Nanobody variants against sporulation protein Cse60

The target is sporulation protein Cse60 from Ligilactobacillus murinus: MKVRLFTEFLDGNIPLRVQIENSELESEINEFIEDKRVIDIKYQSTLTTILNRYGHKEPQYECSALVMYEEDKNEVL

The starting nanobody, numbered sequentially rather than by an antibody scheme, is: EVQLLESGGGEVQPGGSLRLSCAASGFTIGTSKVSWYRQAPGKQREWVSTINSTGVTAYAESVKGRFTISRDNAKNTLYLQMSSLRAEDTAVYYCAKIDALRGDRPHPQESWGQGTLVTVKP

The predicted pose of the binder on its target:
């Protein structure tokens, strides 16, 4: 069993619901798993605070997916 | 190259209306997440509204019911219809293409126009 972590960062001022639809994260996961045997996918999003380039606090979503997989679909037989 | 050009700003009386335009080139507005931001003198840039690739919209609480984001995919142009304008709406308004960041760091979206000034007279 192998794992791959995918992470993206989204503007925390913008509602998550308008940002996650057709996300780049979803697209990259789908491309990665195309030739894999997927065991499980665990997703989380966390609202955090970062400092911007002016030193001010801004909200940010950290969205992560842990993909658990096996390399070779053909070994399923 | 991604380019964004805002227009339609000007002076307006309280309670007035303006429509801002953002002409885009180098990408397709209709398949992107695009936003309006604004920056008043001496303040940080703040989010105003977003429309995503499927047409779902969201607004900052301070502008809900007064502002409407829309787009014209044939003209590759984003709009902000502003009504019931108030003195606190005075700012430079920017449109921006919203891209998610991958990897180990956040950063602000760098695809911005030069902005258009909206002044609501007291």
């Amino acid at each position: 069993m192998k794992v791959r972590l995918f992470t993206e960062f989204l503007d925390g001022n913008i509602p998550l619901r308008v940002q996650i639809e057709n996300s780049e994260l979803e697209s990259e996961i789908n491309e990665f798993i195309e030739d894999k045997r997927v065991i499980d996918i665990k997703y989380q999003s966390t609202l955090t605070t970062i400092l911007n380039r002016y030193g001010h606090k801004e909200p940010q979503y950290e969205c992560s997916a842990l993909v658990m997989y096996e390399e070779d679909k053909n070994e399923v037989l | 190259e991604v380019q964004l050009l805002e227009s339609g700003g000007g002076e307006v009386q309280p309670g007035g209306s303006l429509r801002l335009s953002c002409a885009a080139s180098g990408f397709t507005i209709g398949t992107s997440k695009v936003s309006w931001y604004r920056q008043a003198p001496g303040k940080q840039r703040e989010w105003v509204s977003t429309i995503n690739s499927t047409g779902v919209t969201a607004y900052a609480e301070s502008v809900k019911g007064r502002f409407t984001i829309s787009r014209d995919n044939a003209k590759n142009t984003l709009y902000l219809q502003m009504s019931s304008l108030r003195a606190e709406d005075t700012a430079v308004y920017y449109c921006a293409k919203i891209d998610a960041l991958r990897g180990d760091r956040p950063h602000p979206q760098e695809s911005w126009g030069q902005g258009t000034l909206v002044t609501v007279k007291p």

All structures and binding effects described here are computed estimates, and only experiments could confirm them.

Trial 1 makes S35F in CDR1 and N52Y in CDR2 of the starting nanobody, the first template. Binder S35 only grazes target I14, while N52 rests against target V18 and hydrogen bonds to its backbone and to target E21. Predicted affinity is lower, and the template stays. The variant has no reliable pose, so one can only infer that an aromatic ring is too bulky at one or both sites.

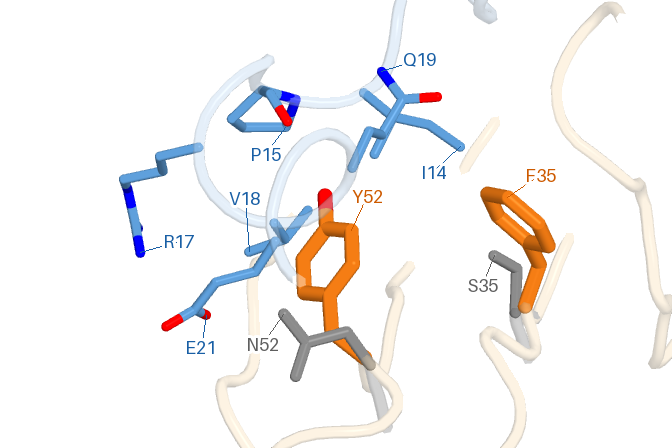
S35F and N52Y are laid onto the template's pose near target I14, V18 and E21, with old side chains gray, new ones orange and target residues blue. Here and below, any dashes link polar atoms that lie close in one sampled model; only those that persist from model to model count as bonds in the text.

Trial 2 pairs T50F in CDR2 with R102H in CDR3. Binder T50 lies against target I14 and V18, and R102 forms a salt bridge with target E28 while sitting near the like charge of target R4. Computed binding goes down, so neither change is kept. The model cannot place this variant with confidence. Crowding at position 50 and loss of the salt bridge are both plausible causes.

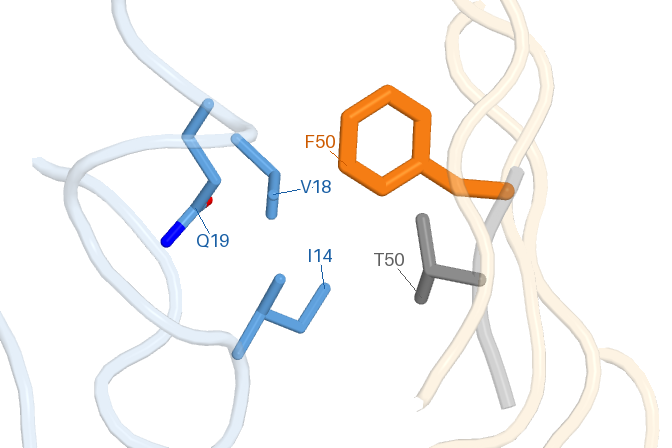
T50F is shown with target I14, V18 and Q19.

Trial 3 tries T50E, again at the threonine facing target I14 and V18, with R105L, at a CDR3 arginine that has no consistent target contact. The pair is computed to be unfavorable and is dropped. No dependable pose emerges, though burying a carboxylate against two hydrophobic side chains would probably be costly.

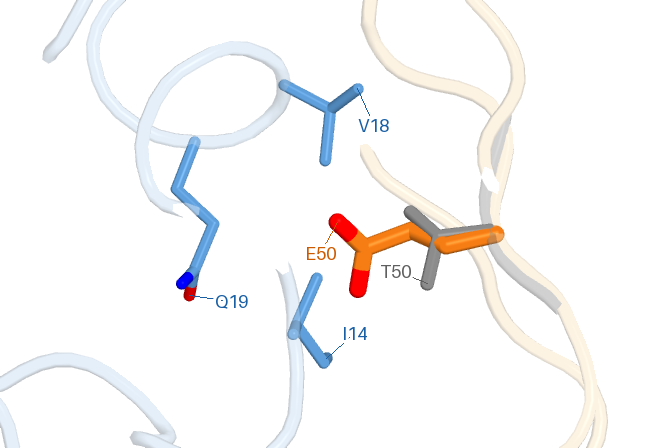
T50E is laid onto the template's pose beside target I14, V18 and Q19.

Trial 4 combines T50W and T57E in CDR2. The first replaces the threonine against target I14 and V18, and the second a threonine that just brushes target R17 and V18. By the model, this variant is less likely to bind, and the template stands. Its placement is uncertain. The three replacements of T50 together suggest a site suited to a small, uncharged residue, although each comes with a second change.

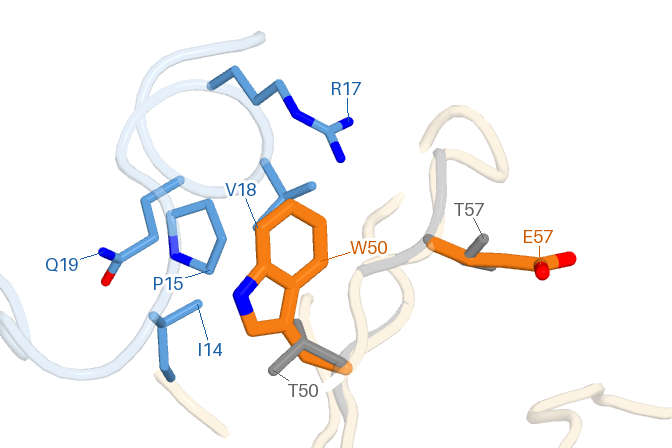
T50W and T57E are laid onto the template's pose near target I14, R17 and V18.

Trial 5 makes K33L in CDR1 and L101G in CDR3. Binder K33 lies against target Q19 and hydrogen bonds to its backbone, while L101 contacts target F9 and shares a backbone-to-backbone hydrogen bond with it. Predicted affinity is higher, and this variant becomes the template. L33 still leans on target Q19, without the hydrogen bond, and G101 keeps the backbone bond to F9. Nearby, binder R102 gains a salt bridge with target E8, the P106 backbone bonds to target Q60, and H107 meets target I50. Glycine may let CDR3 settle more closely, but its effect cannot be separated from that of the leucine.

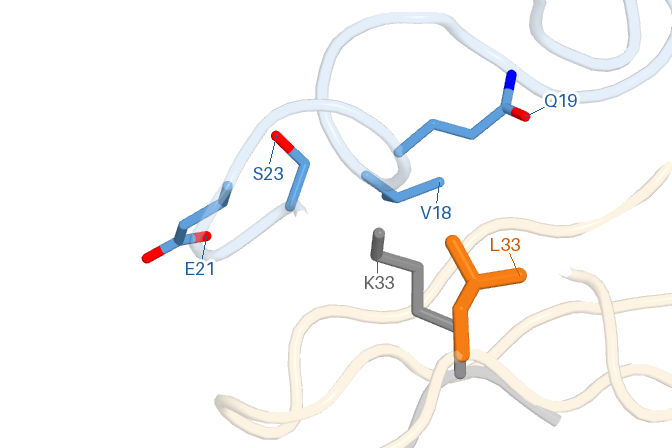
K33L is shown with target V18, Q19, E21 and S23.

Trial 6 introduces two tyrosines, L33Y and R102Y. In the template, L33 touches target Q19, and R102 pairs with target E8 and E28. Computed binding goes down sharply, and both are discarded. There is no trustworthy pose to inspect. Tyrosine cannot supply a positive charge to the two glutamates, which is a likely cost, and a ring at position 33 may add to it.

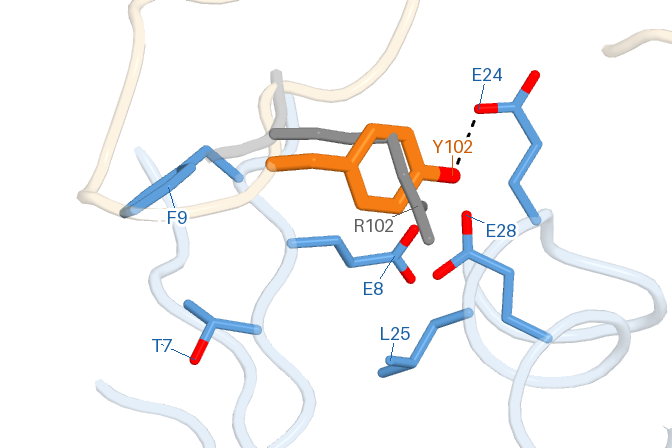
R102Y is shown with target E8, F9, E24 and E28.

Trial 7 tests T57S with G103L in CDR3. Both old residues make only glancing contact, T57 with target R17 and V18, and G103 with target F9. Predicted affinity is about the same, so the template is retained. S57 has no steady partner, L103 lies against target T7 and F9, and binder H107 loses its contact with target I50. The gain and the losses may offset one another.

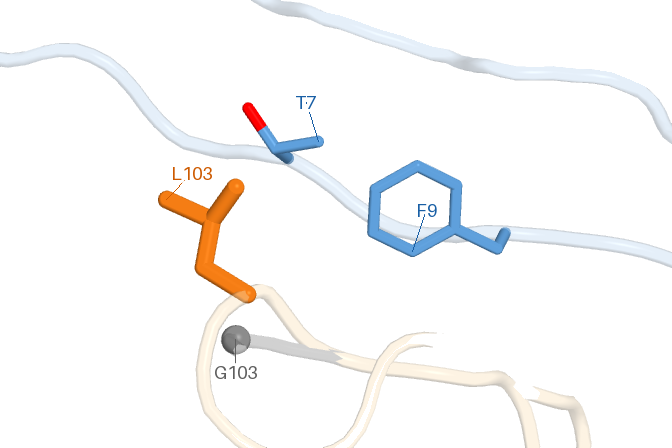
G103L is shown with target T7 and F9.

Trial 8 makes N52M and P106I. Binder N52 hydrogen bonds to the backbone of target V18, while P106 in CDR3 sits on target F9 and bonds through its backbone to target Q60. The combination is computed to be strongly unfavorable and is not carried forward. The model finds no convincing pose. Methionine lacks the amide that asparagine offers the target backbone, and removing proline could reshape CDR3, so either might be responsible.

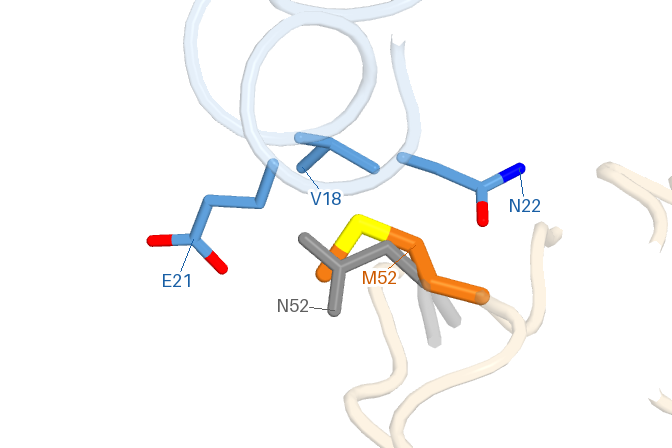
N52M is shown with target V18, E21 and N22.

Trial 9 combines L33F, at the leucine against target Q19, with P106G, at the proline that contacts target F9 and Q60. Predicted affinity is lower, leaving the template as it is. F33 reaches target I14 and V18 as well as Q19, but binder T50 loses its contact with I14. G106 hardly meets target F9 and no longer bonds to Q60, and binder P108 comes away from target L10. The ring may displace a neighbor, while glycine probably leaves too little side chain to cover F9.

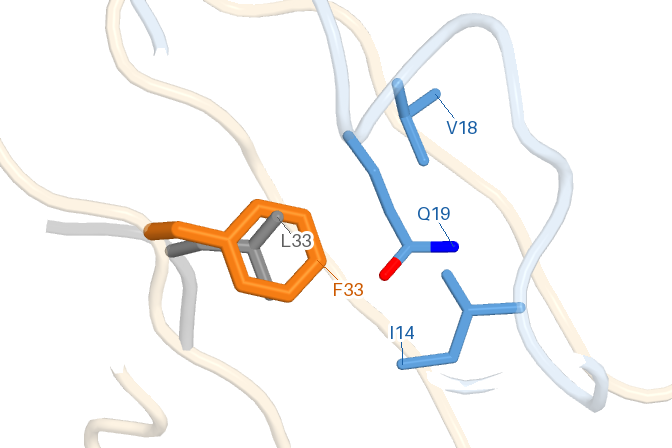
L33F is shown with target I14, V18 and Q19.

Trial 10 changes adjacent CDR2 residues with N52Y and S53R. N52 holds the hydrogen bond to the target V18 backbone, and S53 lightly touches target E21 and N22. The variant is far less likely to bind, by the model, and is set aside. Its pose is unresolved. Arginine could in principle pair with target E21, so the result suggests that any such attraction is outweighed by added bulk or the loss of asparagine.

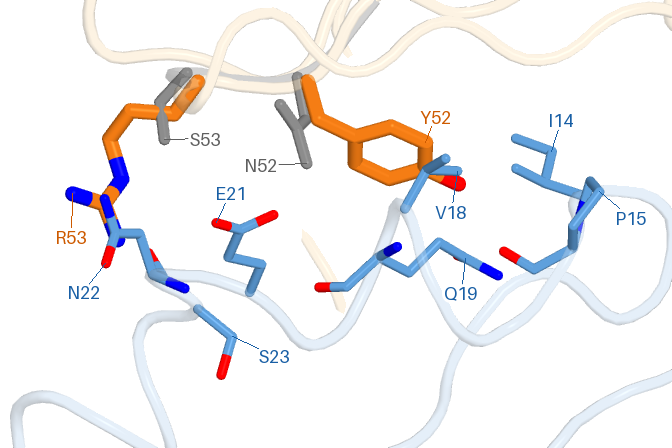
N52Y and S53R are laid onto the template's pose near target V18, Q19, E21 and N22.

Trial 11 makes T54V and V56S, also in CDR2. Binder T54 touches and hydrogen bonds to target E21, while V56 only skims target R17, V18 and E21. Computed binding goes up, and both changes enter the template. V54 lies against target E21 and N22, and S56 now supplies a hydrogen bond to E21. The changes appear complementary: the glutamate keeps a hydroxyl partner, and the nonpolar side chain moves to a position where it makes fuller contact.

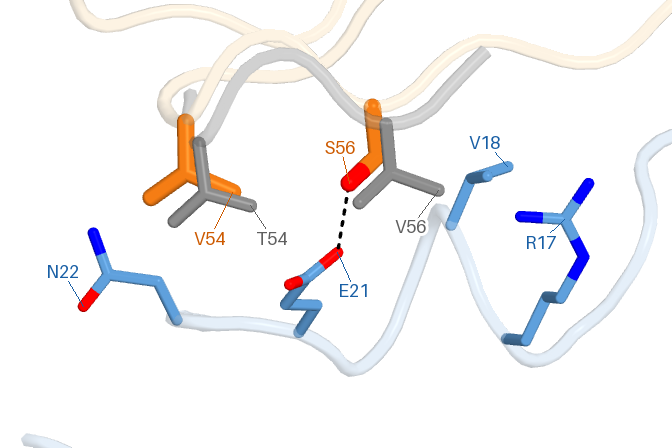
T54V and V56S are shown with target R17, V18, E21 and N22.

Trial 12 tries G101H and P108N in CDR3. Binder G101 makes the backbone bond with target F9, and P108 rests on target F9 and L10. The pair is computed to be unfavorable, and the template is unchanged. H101 keeps the backbone bond but adds no contact, while N108 retains L10 and loses F9. The loop may be giving up glycine's freedom and proline's nonpolar surface for nothing in return.

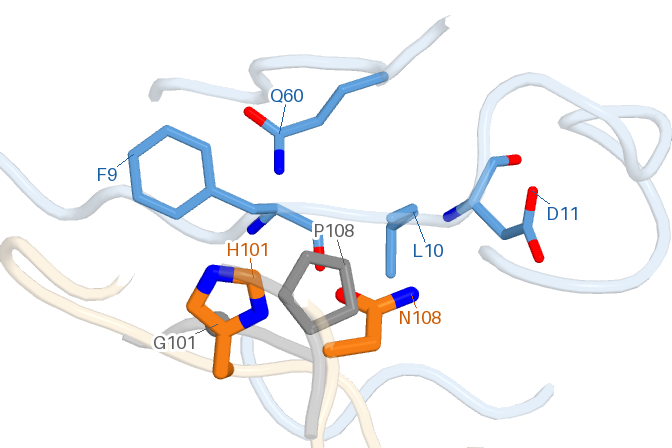
G101H and P108N are shown with target F9, L10, D11 and Q60.

Trial 13 pairs S35D, at the serine that grazes target I14, with G101I, at the glycine bonded to the target F9 backbone. Predicted affinity is much lower, and neither is kept. Without a reliable pose, the explanation rests on chemistry alone. Aspartate would put a charge beside a hydrophobic residue, and a branched isoleucine could hinder the backbone pairing with F9.

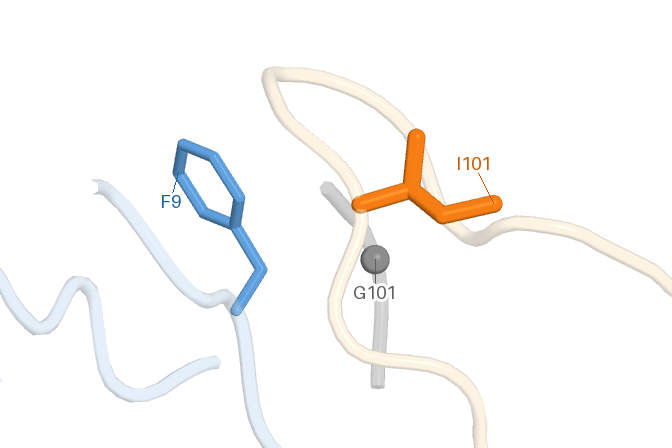
G101I is shown with target F9.

Trial 14 makes P106F and E110Y in CDR3. Binder P106 contacts target F9 and bonds through its backbone to target Q60, while E110 sits close to the like charge of target E58. This variant is more likely to bind, by the model, and becomes the template. F106 preserves both of the proline's contacts, Y110 hydrogen bonds to target D11, and binder H107 gains a hydrogen bond to target Q60. Relief of charge repulsion, the added bonds and aromatic contact with F9 could each contribute.

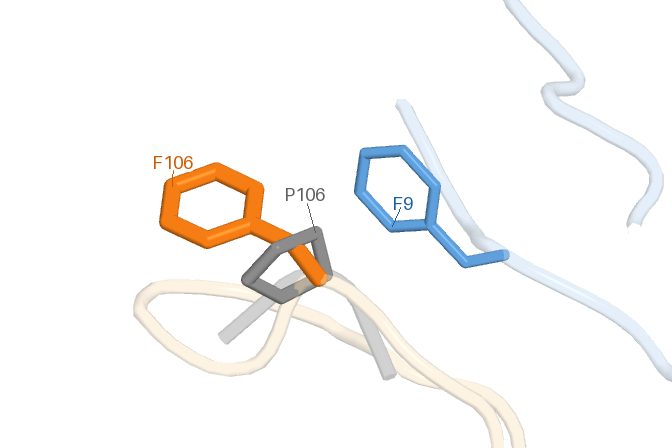
P106F is shown with target F9.

Trial 15 combines N52Y with T57R. In this template, N52 hydrogen bonds to target E21 and the V18 backbone, and the T57 backbone bonds to target R17. Computed binding goes down steeply, so the template stays. Y52 touches E21 but makes neither hydrogen bond, and R57 has no stable contact. Target V18 now meets binder S56 in place of A58. The likely cost is a shifted CDR2 with its hydrogen bonds broken, in keeping with the other replacements of N52.

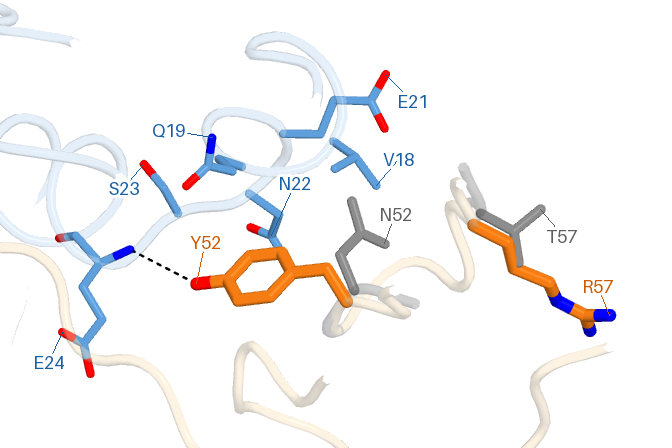
N52Y and T57R are shown with target V18, Q19, E21 and N22.

Trial 16 tests S53V and F106I. Binder S53 now hydrogen bonds to target N22, and F106 lies on target F9 with its backbone bonded to target Q60. Predicted affinity is essentially unchanged, and the template is retained. V53 only brushes N22, while I106 keeps both contacts. Neither the serine's bond nor an aromatic ring at 106 seems essential. This also points to N52M as the likelier cause in trial 8, although the templates differ.

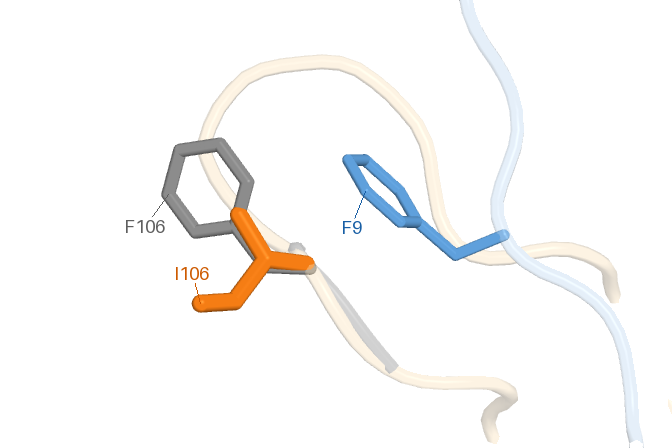
F106I is shown with target F9.

The best design overall comes from trial 14 and carries K33L, T54V, V56S, L101G, P106F and E110Y. Its predicted affinity is far higher than that of the start, and its interface is modelled with moderate confidence. Its sequence is: EVQLLESGGGEVQPGGSLRLSCAASGFTIGTSLVSWYRQAPGKQREWVSTINSVGSTAYAESVKGRFTISRDNAKNTLYLQMSSLRAEDTAVYYCAKIDAGRGDRFHPQYSWGQGTLVTVKP

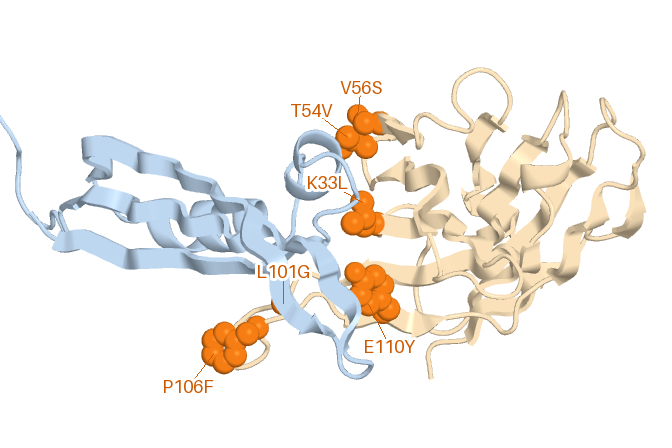
The final complex is shown with the target pale blue, the binder pale orange and side chains that differ from the start as orange spheres.

The predictions favor a binder that holds target I14 to N22 mainly with CDR2, and the target strand around F9 with CDR3. Because every trial makes two changes, preferences at single positions remain inferences. The clearest is for asparagine at binder position 52, bonding to target E21 and the V18 backbone. Around it, the model favors a small, uncharged threonine at 50, valine at 54 together with serine at 56, and leucine at 33 against target Q19. Framework residues Y37, Q44 and W47 contact target D11, H56 and N13 to P15 respectively, but are never varied.

In CDR3, the predictions favor glycine at 101 for backbone pairing with target F9, and arginine at 102 for target E28. Position 106 suits a hydrophobic side chain such as phenylalanine or isoleucine over F9, supported by proline at 108. At 110, a neutral hydrogen bond donor such as tyrosine suits the acidic surroundings of target D11 and E58. Binder positions 53 and 103 appear to allow some variation. The predictions argue against replacing N52 or R102, against bulky or acidic residues at 35 and 50, and against aromatic rings at 33, large side chains at 101 or glycine at 106.